The target is a bacterial protein of the DUF3013 family, or possibly one domain of it. The site is largely acidic, built around a strand from F62 to G68, with a loop from G55 to E60, a helix carrying E82 and E83, and a hydrophobic patch around F122.

Target sequence: MKKATMLTYLEEQLEKHLGDYEVGLDWDRKNHTIEVIVRLYAENNEQVAIDDVDGTLSEEEFIEFEDGLLFYNPQKSVVDDEEYLVTIPYEGKKGLRKAVLDGFIHYLKVVLDEGQSDLLDFLSDETAEVFELHWEPADFEAMIKKVAETEKEQWIAYPSY

The binder is a nanobody, numbered sequentially along its chain. Starting sequence: QVQLQESGGGLVQAGGSLRLSCAASGRTRILYIIGWFRQAPGKEREFVTAIGLRDGSTNYADSVKGRFTISRDNAKNTAYLQMNSLKPEDTAVYYCAGSVLYGVYAESRYMYWGQGTQVTVSS

Predicted structure:
Amino acid sequence: MKKATMLTYLEEQLEKHLGDYEVGLDWDRKNHTIEVIVRLYAENNEQVAIDDVDGTLSEEEFIEFEDGLLFYNPQKSVVDDEEYLVTIPYEGKKGLRKAVLDGFIHYLKVVLDEGQSDLLDFLSDETAEVFELHWEPADFEAMIKKVAETEKEQWIAYPSY
Amino acid sequence: QVQLQESGGGLVQAGGSLRLSCAASGRTRILYIIGWFRQAPGKEREFVTAIGLRDGSTNYADSVKGRFTISRDNAKNTAYLQMNSLKPEDTAVYYCAGSVLYGVYAESRYMYWGQGTQVTVSS
């Protein structure tokens, strides 16, 4: 029986539950981090063109946004928290409880669904000043608790170096 | 959030050069386009140039093409605008602007703005 790692488990669950979104993983073995990279796209139905001598420069037909969410080792990783939507510590080789990862996946879907709607609102509303994803720690924690009610306690290990 | 701060403005004679800097701080990871806009007295703010942080692409308004160059030093989270062969019509407040969205150029798509730096070109 193959044992899942945080990397393989996240890869499987992201594809299964967030397959409508472009989501990637980046494992930094030297810094002991796993980054979840999310991308949102929207059609640019009201394209703006900027003319120049060499031709018309127009906005792309699709607008892209990208953000990152980081799993890190508090004992080994160097992390600038400001660079990420959220940073989530794991417990060395032991990794994380499965409920935490499942709560992460399900809450991330909420975040991305809301973010997609917010992106469309930003593009269509001339008074909107800022677009960004929103991560609420209390909502994340609530999702973990909800998932844990129906799961046996289980740990998913950090991948081998 | 992202904060942007311009520097390097001033008074210069026509034909001269200036280099503007735009220092980014905060959540700079999400910033995918840095651009420069300018506003002359009594006129609407207009696009000058932009650089895509992913692909390195640059775009220039016709009025500055060949005279201005945008660049970035990723290690310093700073973008630069080199302005050469300056003309009196280049006189304006120059704003650094940033967007978390890739593929955009319209002013309304930029969500982070510096306070502006004055450039005055005398004849």

Every structure and outcome here is a computed prediction, untested by experiment. Each mutant is compared with the baseline, the best design so far, and mutation positions always refer to the binder.

Problem: Are Y to F at position 32, S to A at 57 and R to K at 109 favourable for binding?

Solution: Favourable, by prediction, so this becomes the baseline. In CDR1, F32 trades a hydrogen bond to the target's E66 backbone for broader packing along E64 to E66. In CDR3, K109 gives up arginine's links to the target's N44 and E59 but adds contact with F122. A57 makes no steady contact, and no mutation can take sole credit.

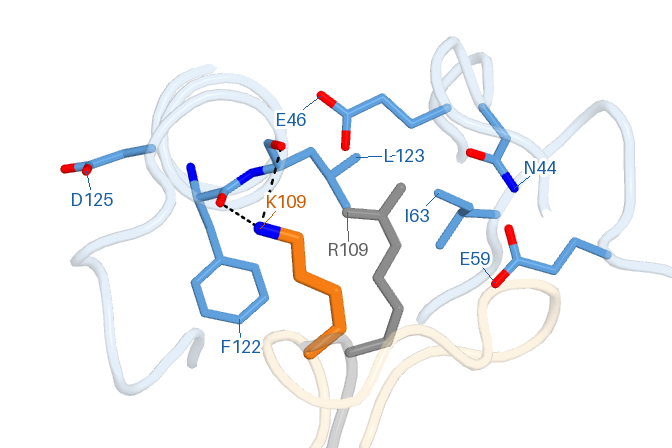
R to K at 109 near the target's E59, F122 and L123, with the old side chain gray, the new orange and target residues blue. Throughout, dashed lines are the polar contacts of just the one model drawn; some don't hold up in repeat predictions, and the text doesn't count them.

Problem: Are G to R at position 26, L to F at 101 and G to E at 103 tolerated?

Solution: No, predicted binding is far worse, with no reliable pose. The binder's L101 normally nestles against the target's I63, F65, L119 and F122, where a ring may not fit. Glutamate at 103 could also be repelled by the target's E60, whose backbone the glycine bonds to.

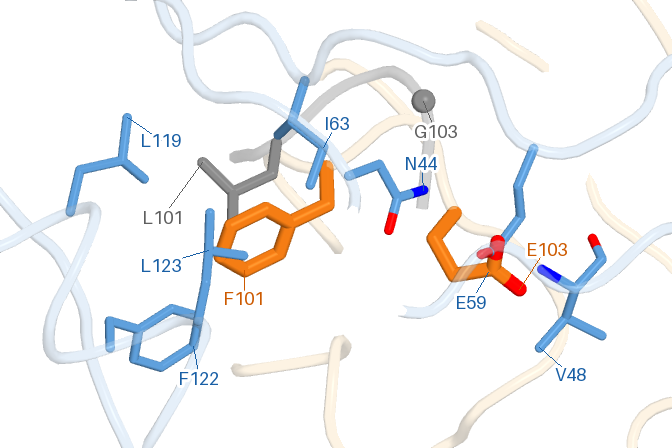
L to F at 101 and G to E at 103, overlaid on the baseline pose near the target's E59, I63 and F122.

Problem: Is I to Q at position 30 with L to H at 101 affinity-enhancing, affinity-reducing or neutral?

Solution: Strongly affinity-reducing, in the model, which finds no convincing pose. The binder's I30 only grazes the target, so the likelier culprit is polar histidine in the hydrophobic seat of L101.

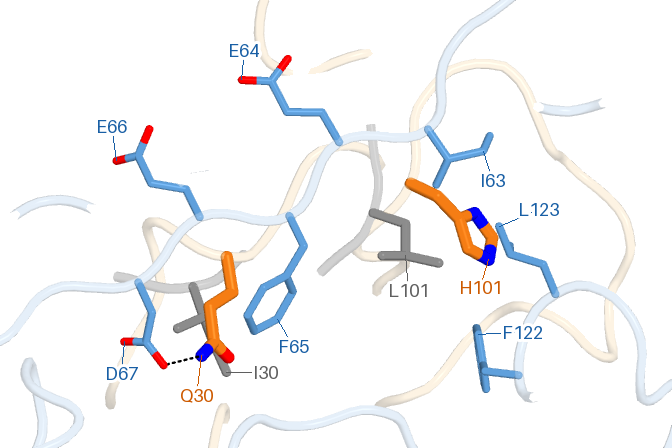
L to H at 101 and I to Q at 30 near the target's I63, F65 and F122.

Problem: Are I to L at position 30 and T to W at 58 likely to harm binding?

Solution: No, they are predicted to help, and both are kept. Each replaces a marginal contact. L30 packs against the target's F65 and D67, while W58 in CDR2 lies against D54 and G55 and forms a backbone hydrogen bond with G55.

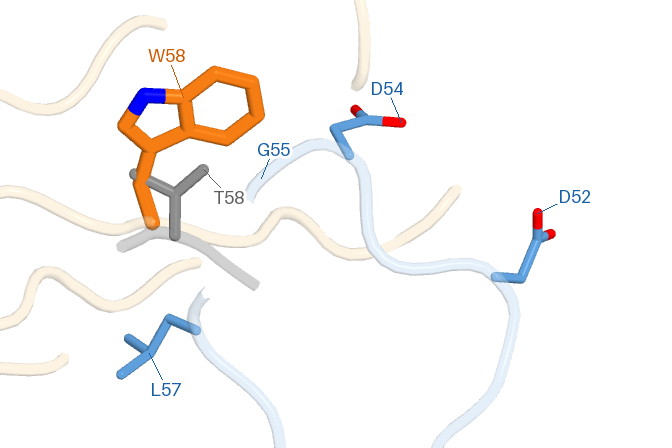
T to W at 58 beside the target's D54, G55 and L57.

Problem: Do R to Y at position 27 and L to I at 30 make a poorer binder than the baseline?

Solution: Yes, a far poorer one is predicted. Tyrosine still packs around the target's E82 and Y84, but offers D67 only a hydrogen bond in place of a salt bridge. I30 loses its own contact with the target's D67, so both changes may loosen CDR1.

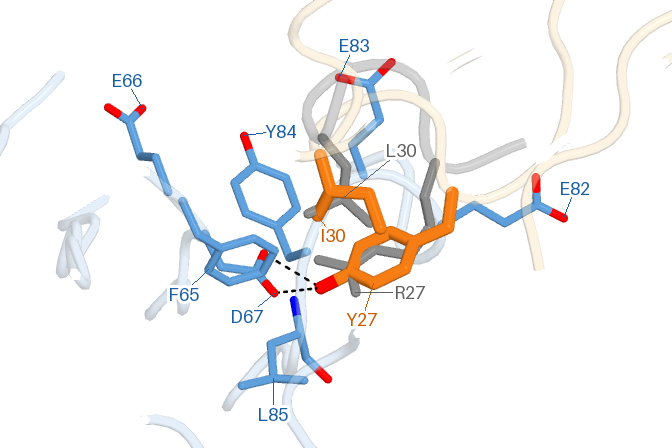
R to Y at 27 and L to I at 30 near the target's D67, E82 and Y84.

Problem: R to K at position 29, A to I at 57 and M to W at 111: gain, loss or wash?

Solution: A large predicted loss. Lysine keeps the salt bridge to the target's E35 but drops E66, which arginine's broader tip also reaches. I57 loses the target's T56 and L57, and W111 loses F122, V130 and F131, suggesting that both are too bulky.

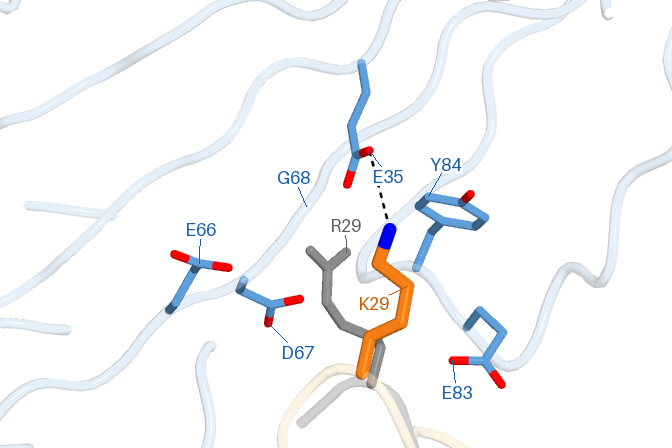
R to K at 29 near the target's E35, E66 and E83.

Problem: Are R to D at position 27 and K to E at 109 favourable or unfavourable?

Solution: Very unfavourable, by prediction, with no dependable pose. Both reverse a positive charge facing an acidic surface. Repulsion is plausible, especially at 27, where arginine pairs with the target's D67.

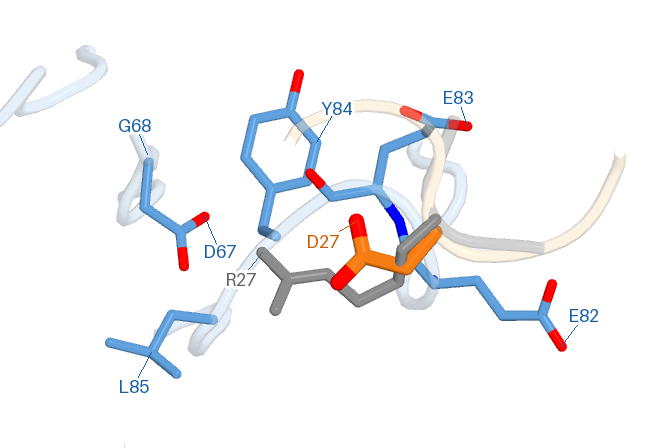
R to D at 27, overlaid on the baseline pose near the target's D67 and E82.

Problem: Are R to L at position 54 and Y to F at 105 tolerated without loss of affinity?

Solution: No, predicted affinity falls. F105 preserves tyrosine's packing on the target's I50 and L57 to E59. Leucine at 54 in CDR2 forfeits the salt bridge to the target's E66, which looks the more likely cause.

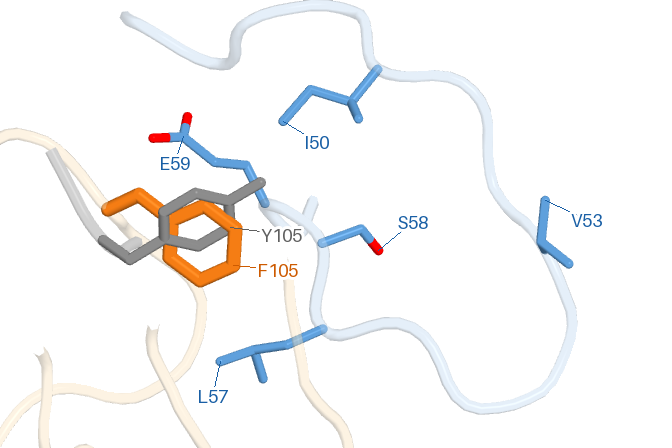
Y to F at 105 beside the target's I50, L57 and E59.

Problem: How does W to T at position 58 with K to R at 109 classify for affinity?

Solution: Affinity-reducing, in the model. T58 makes no steady contact where tryptophan met the target's D54 and G55. R109 holds the target's L123 but lets go of F122. Contacts gained elsewhere apparently do not compensate.

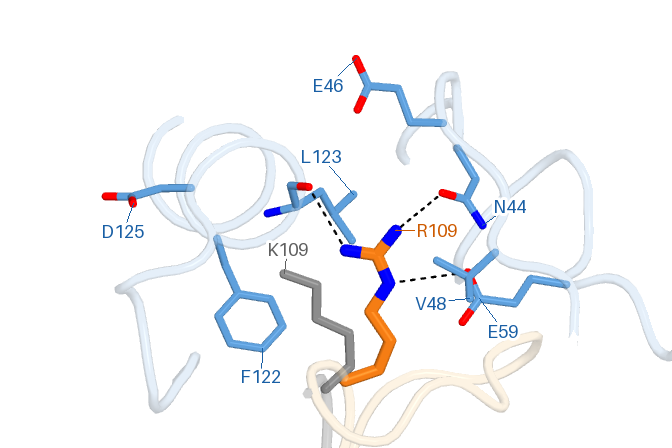
K to R at 109 near the target's F122 and L123.

Problem: Are N to T at position 59 and K to L at 109 likely to be harmful?

Solution: Yes, harm is predicted. Threonine loses asparagine's hydrogen bond to the target's L57 backbone, and the binder's W58 and Y105 also lose contacts along that loop. L109 still packs on the target's F122 but cannot make lysine's hydrogen bonds.

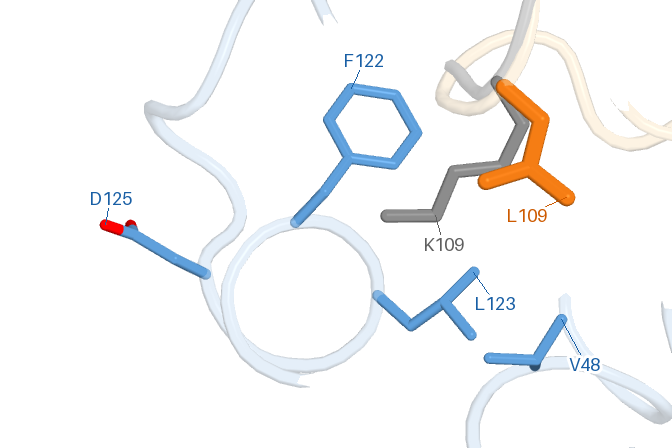
K to L at 109 near the target's F122 and L123.

Problem: Do V to T at position 104 and Y to M at 105 give a poorer binder?

Solution: No, a better one is predicted, and it becomes the baseline. Threonine, similar in shape to valine, keeps the packing on the target's I63 while its hydroxyl bonds to E59. Flexible M105 gives up the target's I50 but retains L57 and S58, and its backbone also bonds to E59.

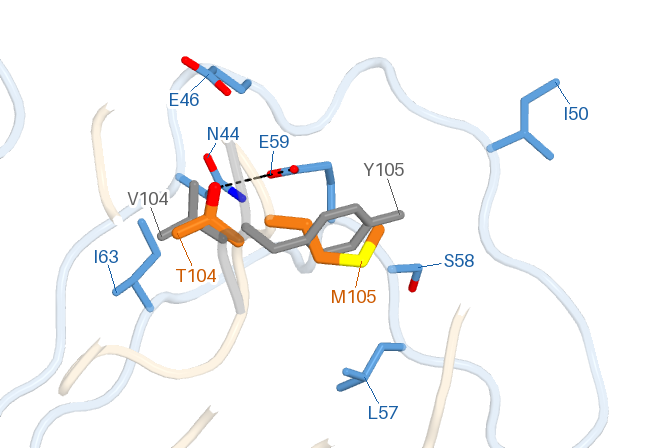
Y to M at 105 and V to T at 104 near the target's L57, E59 and I63.

Problem: W to T at position 58 with K to V at 109: gain, loss or wash?

Solution: A predicted gain, and both carry forward. In this baseline, W58 makes only a backbone hydrogen bond with the target's L57. T58 keeps it and adds G55, unlike its earlier showing, so context seems to matter. V109 drops the target's L123 but retains F122, suggesting that charge is dispensable here.

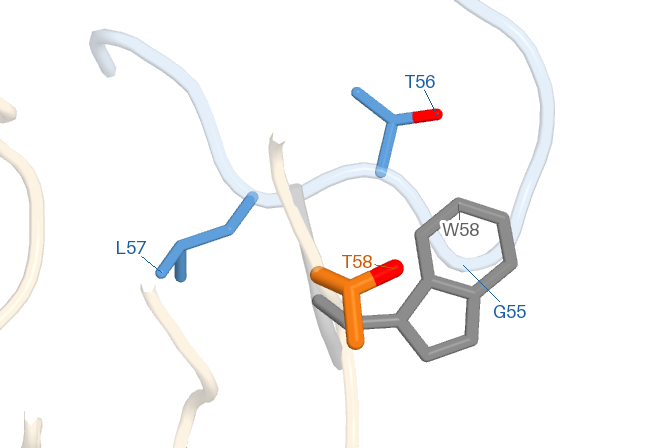
W to T at 58 beside the target's G55, T56 and L57.

Problem: Are R to T at position 27 and A to S at 106 favourable for binding?

Solution: Highly unfavourable, the model says, and the pose becomes uncertain. The binder's A106 hardly meets the target, so suspicion falls on losing R27, with its salt bridge to the target's D67 and packing on E82 and Y84.

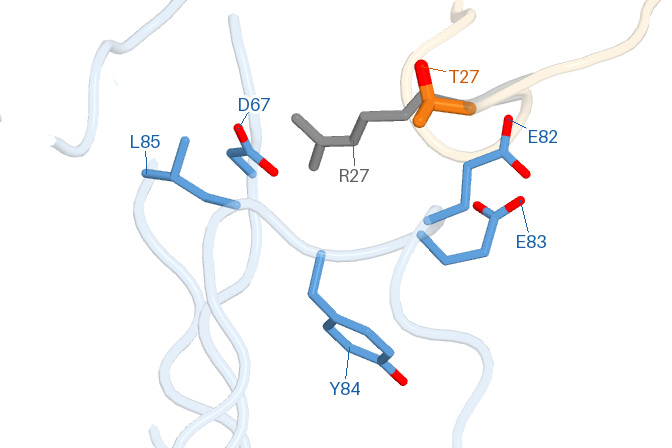
R to T at 27, overlaid on the baseline pose near the target's D67, E82 and Y84.

Problem: Are R to N at position 29 and V to W at 109 tolerated?

Solution: No, predicted binding drops sharply, without a trustworthy pose. Short, neutral asparagine cannot form salt bridges with the target's E35 and E66, and tryptophan may crowd F122.

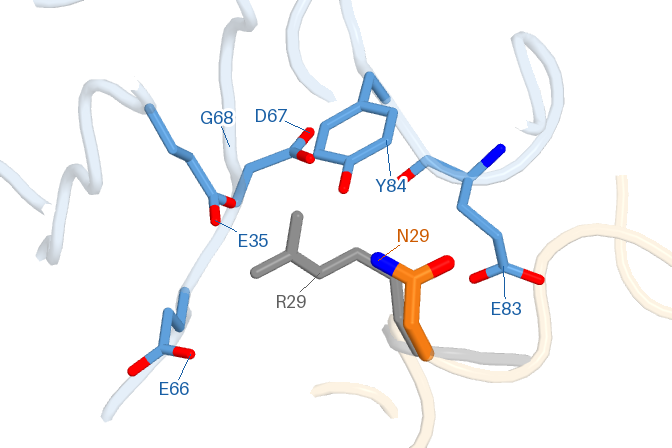
R to N at 29, overlaid on the baseline pose near the target's E35 and E66.

Problem: Do T to V at position 28, G to R at 52 and N to H at 59 enhance affinity, reduce it or leave it unchanged?

Solution: They greatly reduce predicted affinity. V28 remains peripheral. R52 gains packing on the target's L57, but H59 loses its hold on that residue, and the binder's F32 and I33 shed contacts too. The larger CDR2 side chains may be displacing their neighbours.

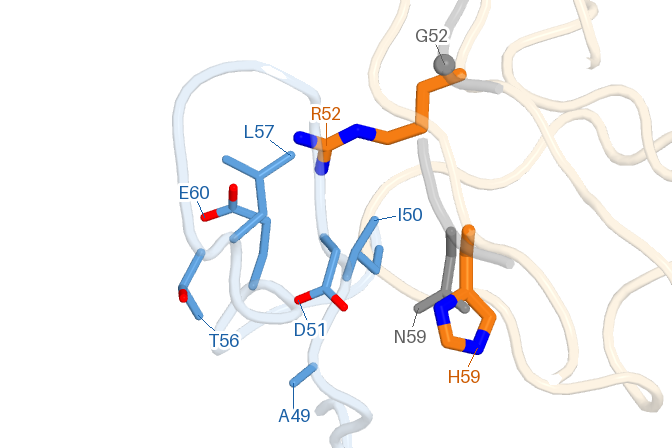
N to H at 59 and G to R at 52 near the target's D51 and L57.

Problem: Are N to A at position 59 and V to R at 100 likely to hurt binding?

Solution: Yes, badly, by prediction. R100 in CDR3 gains a salt bridge with the target's D67, but the binder's R29 loses its own with E66, so the arginines may compete. A59 also loses the hydrogen bond to the target's L57.

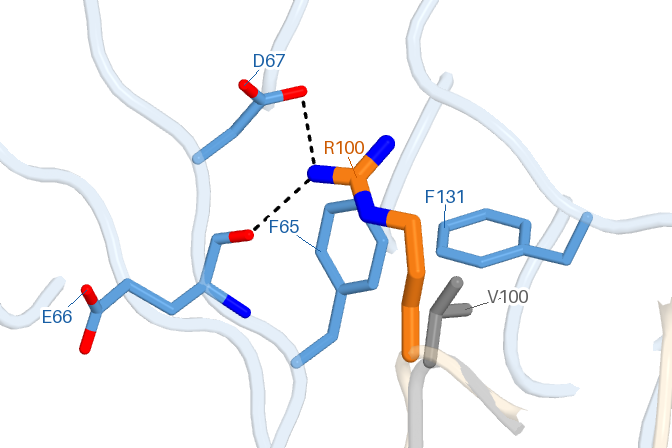
V to R at 100 near the target's F65, E66 and D67.

Problem: Do R to Q at position 29 and V to L at 100 make a poorer binder?

Solution: Yes, far poorer in the model, with no well-defined pose. Glutamine lacks the charge to pair with the target's E35 and E66, and leucine may fit against F65 less neatly than valine.

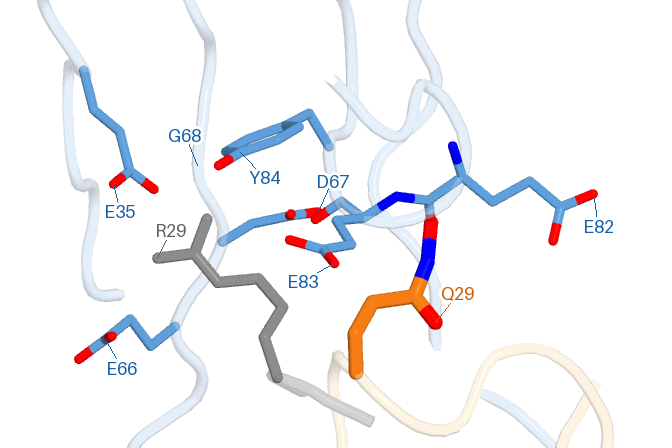
R to Q at 29 near the target's E35, E66 and E83.

Problem: L to W at position 101 with M to Q at 105: gain, loss or wash?

Solution: A large predicted loss, with no credible pose. Tryptophan probably overfills the site around the target's I63 and F122, while glutamine puts a polar group against L57.

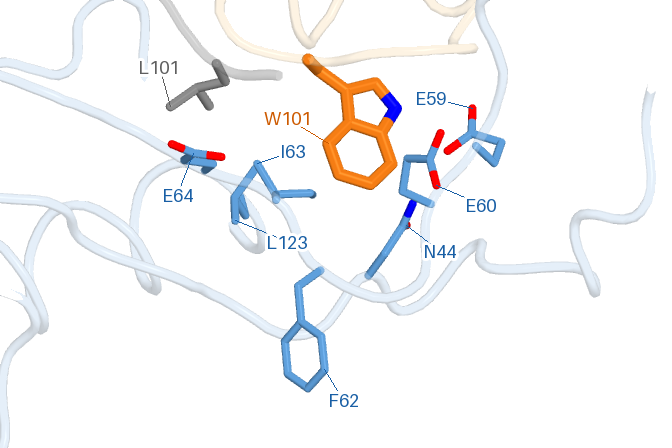
L to W at 101, overlaid on the baseline pose near the target's I63 and L123.

The best design overall is the mutant that combines T58 with V109. It differs from the start at L30, F32, A57, T104, M105 and V109, and is predicted to bind far better, with a confidently modelled interface.

Final sequence: QVQLQESGGGLVQAGGSLRLSCAASGRTRLLFIIGWFRQAPGKEREFVTAIGLRDGATNYADSVKGRFTISRDNAKNTAYLQMNSLKPEDTAVYYCAGSVLYGTMAESVYMYWGQGTQVTVSS

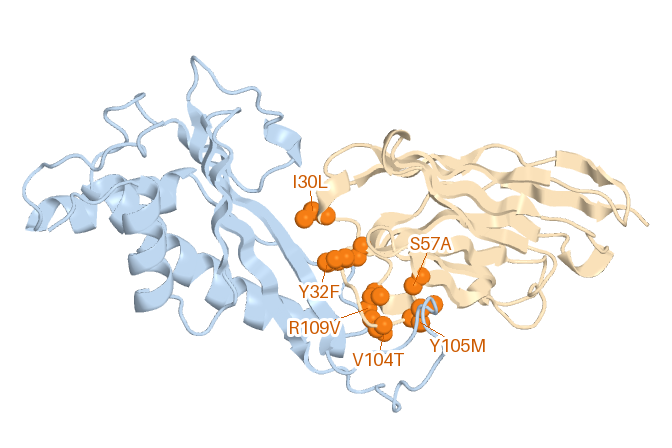
The final complex, with the target pale blue, the binder pale orange and side chains that differ from the start as orange spheres.

The predictions favour arginines at binder positions 27, 29 and 54, pairing with the target's D67, E35 and E66. They favour closely fitted hydrophobic side chains around the target's F65 and F122: L30, F32, V100, L101, V109 and M111. The target's loop from G55 to E60 suits A57, T58, M105 and a flexible G103, with side-chain hydrogen bonds from N59 and T104.

Since mutations always come in groups, individual preferences remain inferences. Still, the predictions argue against replacing those arginines or N59, putting rings at 101, adding bulk at 100 or 111, or introducing acids opposite this acidic surface. Extra positive charge is no automatic gain either, as mutants adding arginine at 26, 52 or 100 are all predicted to fare far worse.